Side-chain replacements in a minibinder against an Enterococcus FeoA-like protein

The target was the ferrous iron transporter FeoA-like domain-containing protein from Enterococcus.

Target sequence: MKMAQTRASGTYKIDSLATTKEITAHLNDLGIRTGVEIVVVQKDRKGGILLHQGTRIALDERVMEQIDVTETQQQTIITSLDQLQVGESGKVNQIAAKGAVRRRLMDMGLTKNVHLEVVKLAPLGDPMEIRLRGYELSLRKQEAALVFVEKGVEA

Starting binder sequence: QPKENEVIAVVSSVEKDYVLNFLQFIKKNAPDAKSFRFLFPKGKKLLVLADISKKQFNEFIEAFQ

Predicted structure:
């Protein structure tokens, strides 16, 4: 299928790039090439945002129409932690950040494959309290928005 | 080199309305982002935006034309 026809929150493998030489070079420099798995985190008619190795990459609709993909994890939903409600659970997929922000979130225990549950939301969803690794952790909404999880996965 | 909380955009066109619409899409769908880098097909304009306003958007388009 074309990447332009993907759903948000889905996981896909790149089958081929029919993009122009220069666009292909940009994609390759960002690690987007045949055989690579990516998450589509946002999607509409104007384009999409991919998540790959902690980097968010926005592609316009024309570029996405030139990329062939196959869904690799059907029924899996990847969403940011700030979108979960009280009582919902997830398993950490990746952090959409680099450097000091990434390090801080990982030091708090938000590492790949860690299970978590949302236990409390303050008004307006900020801060959020989660349970992971046997302790509770408070996150600001902006921090939770950078933590991507497989929704509905319990320990 | 990606920066902390950056969105990198690959854009296939330099037409003003096209770029404007795509920039608005990014701002709507990544409101937490602190900076943006844009990669274009006929040359590169690296734009680092901490906050996107109509003024910053217009300056971006004018500099690109």
């Amino acid at each position: 299928m074309k990447m332009a026809q993907t759903r948000a929150s889905g996981t896909y493998k790149i089958d081929s790039l029919a993009t122009t030489k220069e666009i292909t070079a940009h994609l390759n420099d960002l690690g987007i090439r045949t055989g690579v798995e990516i998450v589509v985190v946002q999607k509409d008619r104007k384009g999409g945002i991919l998540l790959h190795q902690g980097t968010r990459i926005a592609l316009d609709e024309r570029v996405m129409e030139q990329i062939d993909v196959t869904e690799t994890q059907q029924q899996t939903i990847i969403t940011s932690l700030d979108q979960l409600q009280v009582g919902e659970s997830g398993k950490v997929n990746q952090i959409a950040a680099k450097g000091a922000v990434r390090r801080r979130l990982m030091d708090m225990g938000l590492t790949k494959n860690v299970h978590l549950e949302v236990v409390k939301l303050a008004p307006l969803g900020d801060p959020m309290e989660i349970r992971l690794r046997g302790y509770e952790l408070s996150l600001r909404k902006q921090e939770a928005a950078l933590v991507f999880v497989e929704k509905g996965v319990e320990a | 080199q990606p920066k902390e909380n950056e969105v990198i955009a690959v854009v296939s066109s330099v037409e003003k309305d096209y770029v404007l619409n795509f920039l608005q899409f990014i701002k709507k769908n990544a409101p937490d982002a602190k900076s943006f880098r844009f990669l274009f097909p006929k040359g590169k304009k690296l734009l680092v935006l901490a906050d996107i306003s109509k003024k910053q958007f217009n300056e971006f388009i004018e500099a690109f034309q």

All structures and binding outcomes here were computational predictions, not experimental measurements.

Round 1 changed binder Val10 to Trp and Tyr18 to Gln, and the modelled interface deteriorated. Val10, on the first strand, had rested against target Ile23 and Leu59. The bulky indole kept Leu59 but traded Ile23 for target His26, Leu30 and Ile57. On the binder's first helix, glutamine lost the tyrosine's hold on target Asp60 and Arg62. Either replacement could have been responsible, and the starting design remained the incumbent.

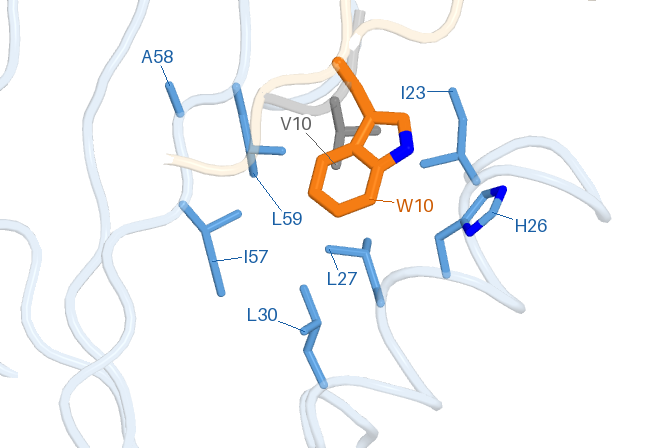
Val10 to Trp, with the old side chain gray, the new one orange and target residues, including Ile23, His26 and Leu59, blue. Dashes in these pictures mark polar contacts in a single prediction; the discussion ignores those that don't recur across predictions.

Round 2 tried Ala9 to Tyr and Leu39 to Ser, which were predicted to impair binding severely. The binder could not be placed reliably, so its new contacts were unknown. Serine presumably could not reproduce the hydrophobic packing of second-strand Leu39 on target His26 and Leu30, and tyrosine may have been too large for the spot beside target Ala58.

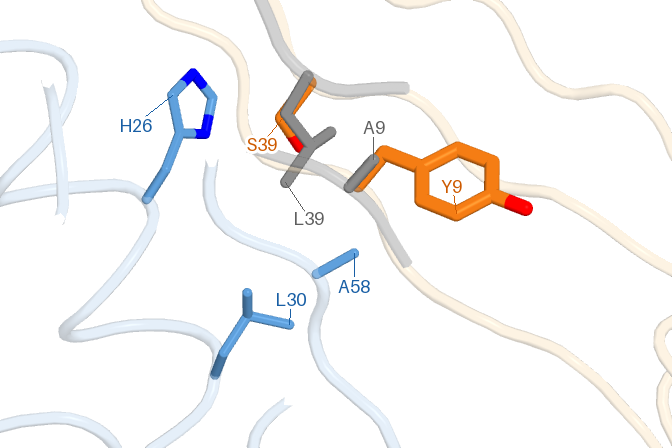
Leu39 to Ser and Ala9 to Tyr, with target His26, Leu30 and Ala58.

With Ala9 to Met and Phe40 to Tyr, the round 3 variant was predicted to bind worse. Methionine only grazed target Ala58, as alanine had, so its length bought no packing. Binder residue 40 lost its backbone hydrogen bond to target His26, and binder Val10 left target Ile23, although it gained a backbone bond to Asp60.

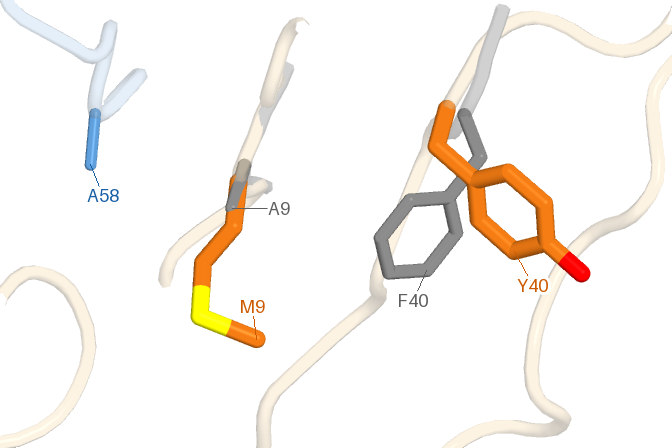
Phe40 to Tyr and Ala9 to Met, with target Ala58.

In round 4, Val7 to Asp and Leu39 to Asn were predicted to impair binding. Aspartate might seem a good partner for target Arg56, but it gave up valine's packing there without forming a salt bridge. Asparagine hydrogen-bonded to target His26 but lost Leu30. The binder also shifted, breaking the backbone bond between its Ile8 and target Arg56.

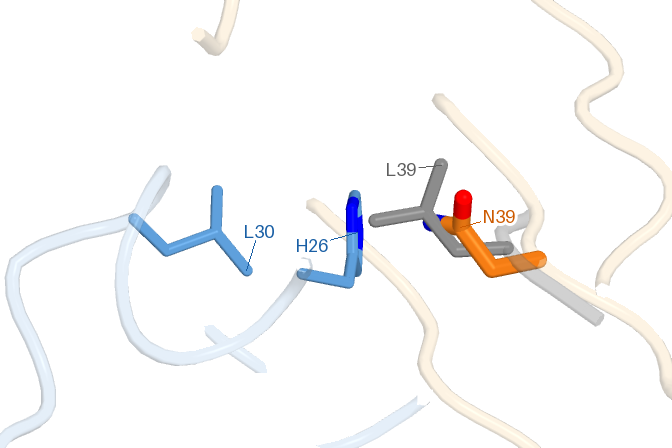
Leu39 to Asn beside target His26 and Leu30.

Round 5 paired Asn5 to Asp with Val10 to Arg, and the design was predicted to bind worse. Binder loop residue 5 made only glancing contact in either form. Arginine kept valine's contacts and added a backbone bond to target Asp60, but putting a charge against hydrophobic target Ile23 and Leu59 was probably costly. Binder Phe40 also lost its bond to target His26.

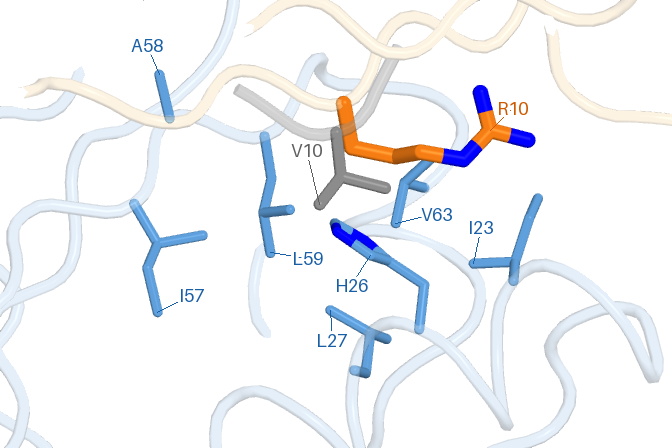
Val10 to Arg among target Ile23, Ala58, Leu59 and their neighbours.

Round 6 changed Glu4 to Asp and Val11 to Asn, and the modelled interface improved. Glutamate, in the binder's opening loop, had packed only against target Val101, while the shorter aspartate also lay against Lys98 and Gly99, suggesting a closer fit to that target loop. Asparagine merely brushed target Asp60. Binder Val10 gained a backbone bond to Asp60, and binder Tyr18 moved its hydrogen bond from there to the backbone of target Arg62. Both replacements entered the incumbent.

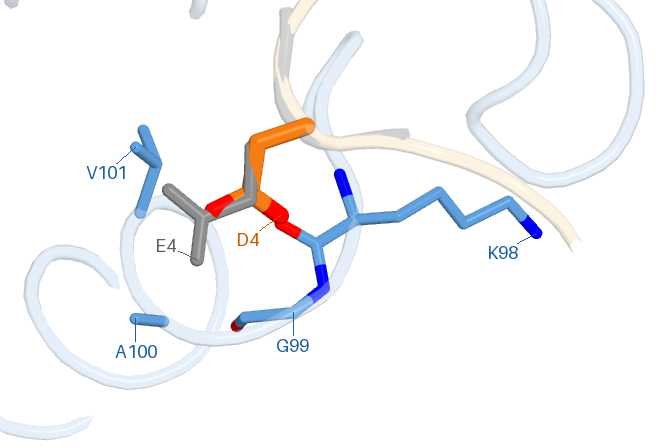
Glu4 to Asp, with target Lys98 through Val101.

Asn5 to Leu and Ile8 to Leu, in round 7, were predicted to impair binding. The binder's first strand appeared to slide along the target: its Glu6 took over Ile8's packing on target Leu30 and backbone pairing with Arg56. Both leucines found packing partners, but binder Val10 lost target Ala58 and Leu59. Beta-branched isoleucine favors strands and may have helped hold the alignment.

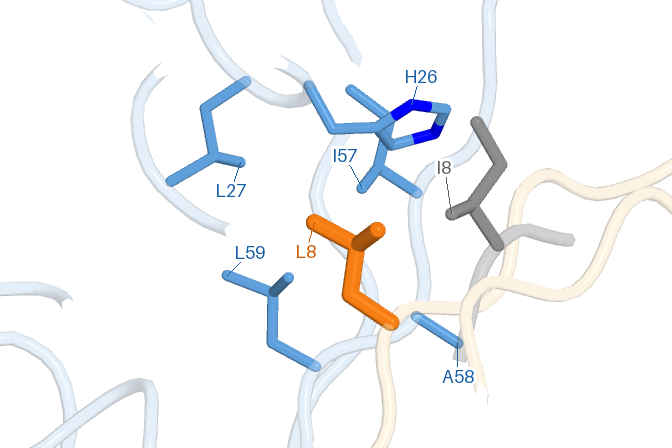
Ile8 to Leu near target His26, Leu27, Ile57 and Leu59, with the old binder overlaid on the new pose.

Round 8 tested Ser12 to Leu and Phe25 to Arg. The variant was predicted to bind far worse, and no trustworthy placement emerged. In the incumbent, the loop serine hydrogen-bonded to target Asp60, and the helical phenylalanine covered target Gln42, Asp44 and Lys46 through Ile49. Leucine has no hydroxyl, and flexible, charged arginine was probably a poor substitute for the ring.

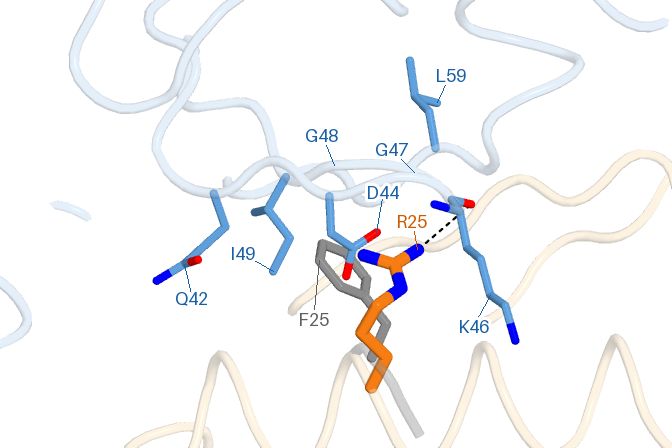
Phe25 to Arg, with target Gln42, Asp44 and Lys46 through Ile49.

After Ser12 to Val and Ile26 to Leu in round 9, the modelled interface deteriorated sharply. Valine kept the backbone bond to target Asp60 and packed against Arg62 and Val63, but could not make serine's side-chain hydrogen bond. On the binder's helix, residue 26 largely withdrew from target Ala58, and Tyr18 stopped packing on target Asp60. Together with round 8, this suggested that the hydroxyl mattered, though neither round isolated it.

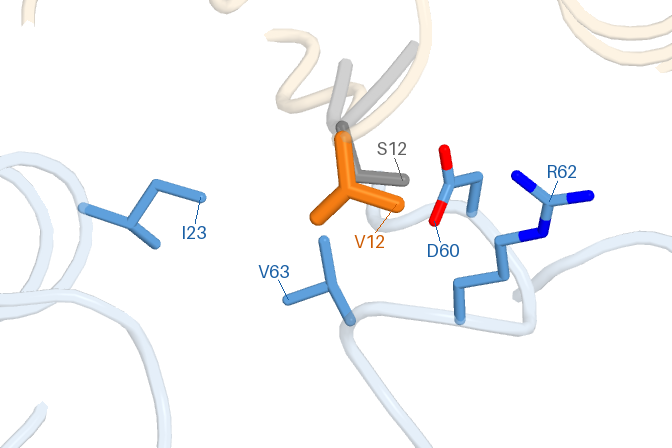
Ser12 to Val near target Asp60, Arg62 and Val63.

Round 10 combined Asn11 to Val with Leu39 to Phe, and the design was predicted to bind better. Phenylalanine leaned on target His26 as leucine had, perhaps offering the imidazole a broader face. The restored valine hardly met the target but may have steadied the strand. Binder Ile8 regained target Thr55, and binder Tyr18 its hydrogen bond to target Asp60. This became the incumbent.

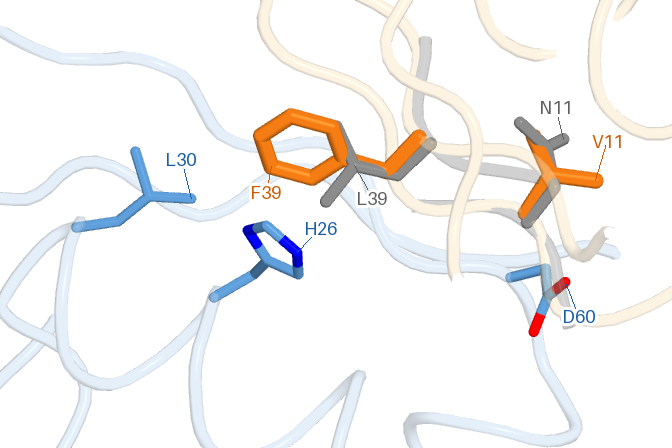
Leu39 to Phe and Asn11 to Val, with target His26, Leu30 and Asp60.

In round 11, Lys3 to Gly and Asn5 to Asp left predicted binding about the same. The lysine had only skimmed target Lys98, so there was little to lose. Aspartate bonded to target Arg56 through its backbone instead of its side chain and packed on Leu146. The incumbent stayed, but this tolerance made Arg10 the likelier problem in round 5.

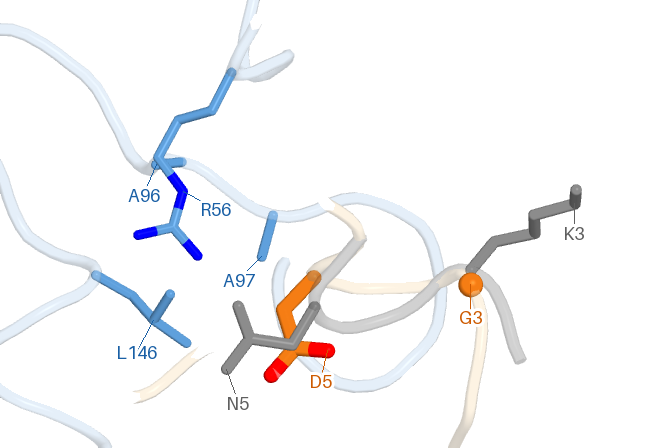
Asn5 to Asp and Lys3 to Gly, with target Arg56 and Leu146.

Round 12 changed Lys3 to Arg and Phe22 to His, and the modelled interface deteriorated. Arginine remained peripheral. Histidine, on the binder's first helix, still covered target Ala58, Leu59 and Asp60, but a smaller, more polar ring may have suited that strand less well. Hydrogen bonds from binder Val10 and Tyr18 to the target backbone at Asp60 and Arg62 disappeared.

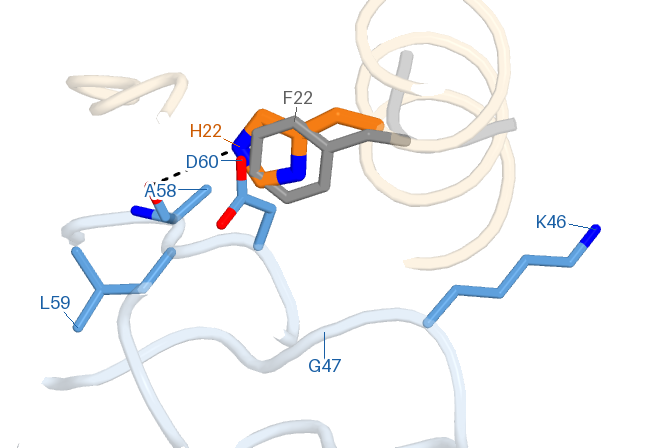
Phe22 to His over target Ala58, Leu59 and Asp60.

Lys3 to Arg and Glu6 to Arg made no appreciable difference to predicted binding in round 13, and neither was kept. Binder residue 3 had no lasting contact, and residue 6 only brushed target Arg56 with either charge. The result pointed to His22 as the liability in round 12.

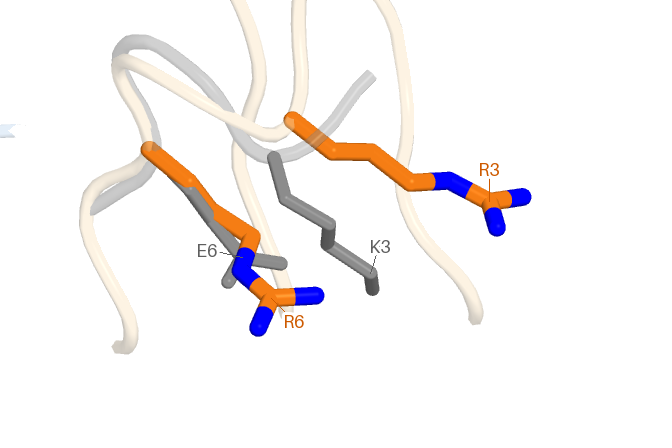
Glu6 to Arg and Lys3 to Arg, with no target residue close enough to draw.

Round 14 tried Asp4 to Glu and Ile8 to Phe, giving a design predicted to bind much worse. Glutamate kept target Val101 but lost the backbone bond to Lys98. Phenylalanine retained isoleucine's contacts and added target Ile57. The ring may have crowded the paired strands, but the contacts alone did not explain so large a drop.

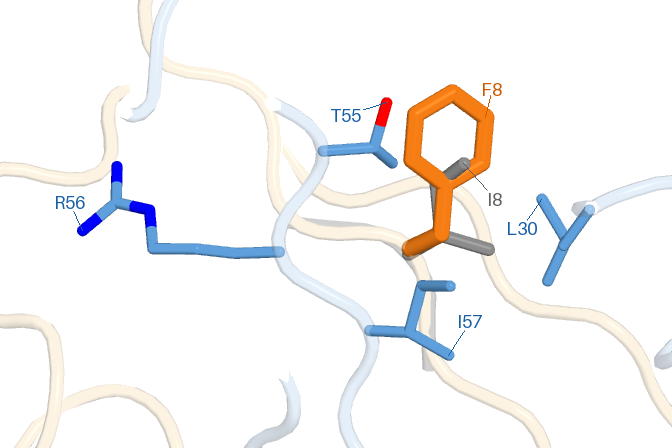
Ile8 to Phe beside target Leu30, Thr55, Arg56 and Ile57.

In round 15, Asp32 to Thr and Ala33 to Val were predicted to impair binding greatly. Neutral threonine could not keep this binder loop's salt bridge to target Arg56, and valine, like alanine, scarcely reached that arginine. The lost charge pair was the simplest explanation, although other contacts also went, including binder Phe25 with target Gln42 and binder Leu46 with target Glu22.

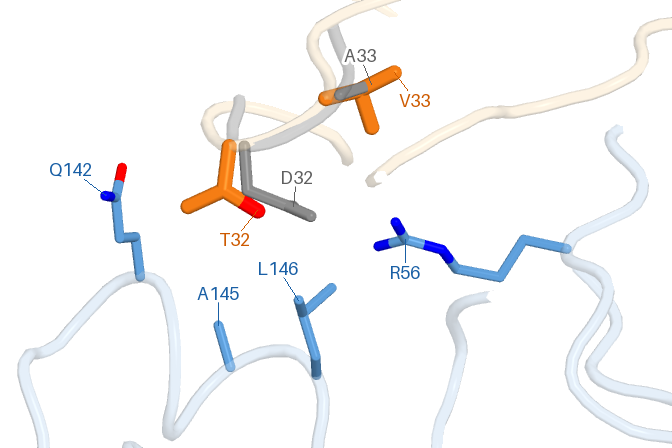
Asp32 to Thr and Ala33 to Val, with target Arg56, Gln142 and Ala145.

With Asp4 to Tyr and Leu46 to His in round 16, the modelled interface deteriorated. Tyrosine, like glutamate, held target Val101 without the backbone bond to Lys98, consistent with a preference for a short side chain. On the binder's third strand, leucine had packed against target Glu22, Ile23 and His26, whereas the more polar histidine only grazed Glu22.

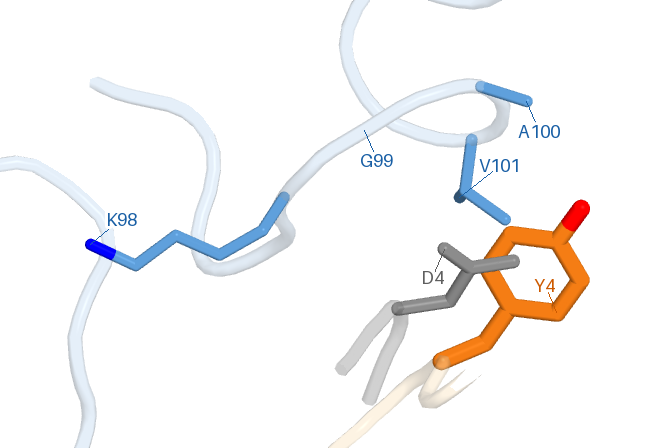
Asp4 to Tyr, with target Lys98 through Val101.

Round 17 changed Lys34 to Ser and Phe64 to Leu, which were predicted to improve binding. Neither binder position, one in a loop and the other on the second helix, had a steady target contact before or after. Binder Asp4 gained packing on target Lys98 while binder Ile8 lost target Thr55, which hardly explained the result, so the effect may have been indirect. Both replacements joined the incumbent.

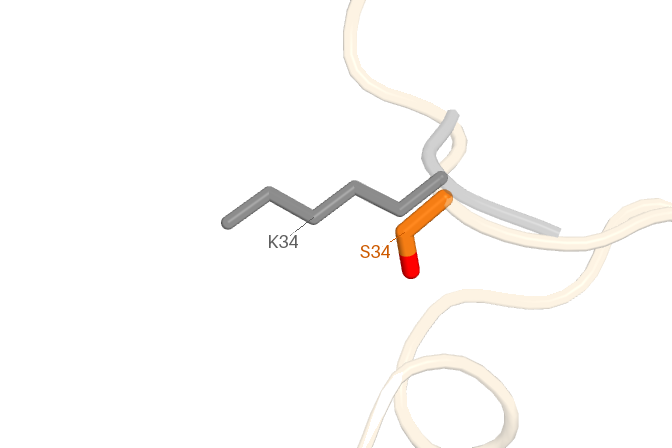
Lys34 to Ser, with no target residue near enough to show.

Round 18 paired Val7 to Gln with Lys44 to Arg, and the variant was predicted to bind far worse. Glutamine lost valine's packing on target Arg56, and the loop arginine lost lysine's faint contact with target Glu22. The binder shifted, with its Asp4 leaving target Lys98 and Gly99 as its Asn5 moved onto that loop. As in round 4, a polar residue at position 7 accompanied a displaced binder, suggesting that valine helped seat the strand.

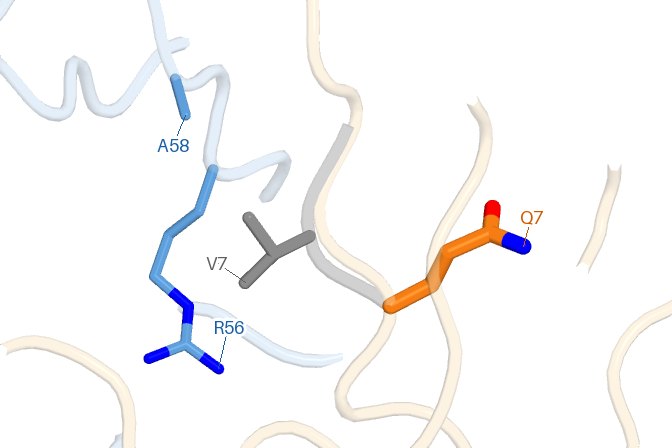
Val7 to Gln beside target Arg56 and Ala58.

The best design overall came from round 17. It differed from the start by Glu4 to Asp, Lys34 to Ser, Leu39 to Phe and Phe64 to Leu, and was predicted to bind far better, with a confidently modelled interface.

Final binder sequence: QPKDNEVIAVVSSVEKDYVLNFLQFIKKNAPDASSFRFFFPKGKKLLVLADISKKQFNEFIEALQ

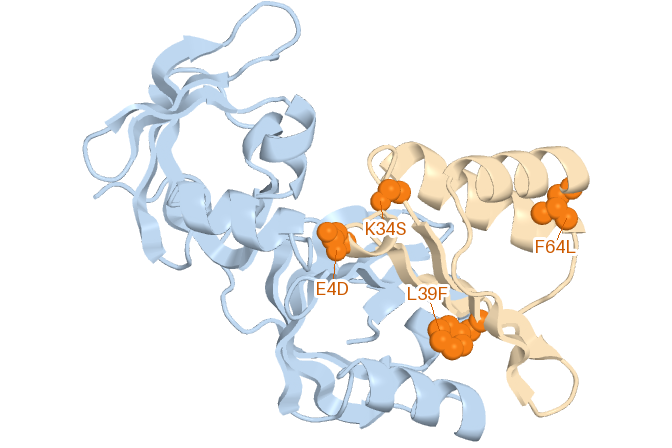
The final complex, with the target pale blue, the binder pale orange and side chains that differ from the start as orange spheres.

The predictions favored a binder strand paired with the target backbone at Arg56, Ala58 and Asp60, carrying beta-branched hydrophobic residues: Val7, Ile8 and Val10. They favored aromatic Tyr18, Phe22 and Phe25 on the binder's helix, with Ile26 against target Ala58, and nonpolar binder Phe39 and Leu46 against the target helix around His26. The preferred polar anchors were the binder's short Asp4 at target Lys98 through Val101, its Ser12 hydroxyl at target Asp60, and its acidic Asp32 at target Arg56.

Because replacements came in pairs, these individual preferences remained inferences. Binder positions 3 and 6 looked tolerant. The predictions argued against extra bulk at 4 and 8 through 10, polar residues at 7, 22, 25, 39 and 46, and giving up the hydroxyl at 12 or the charge at 32.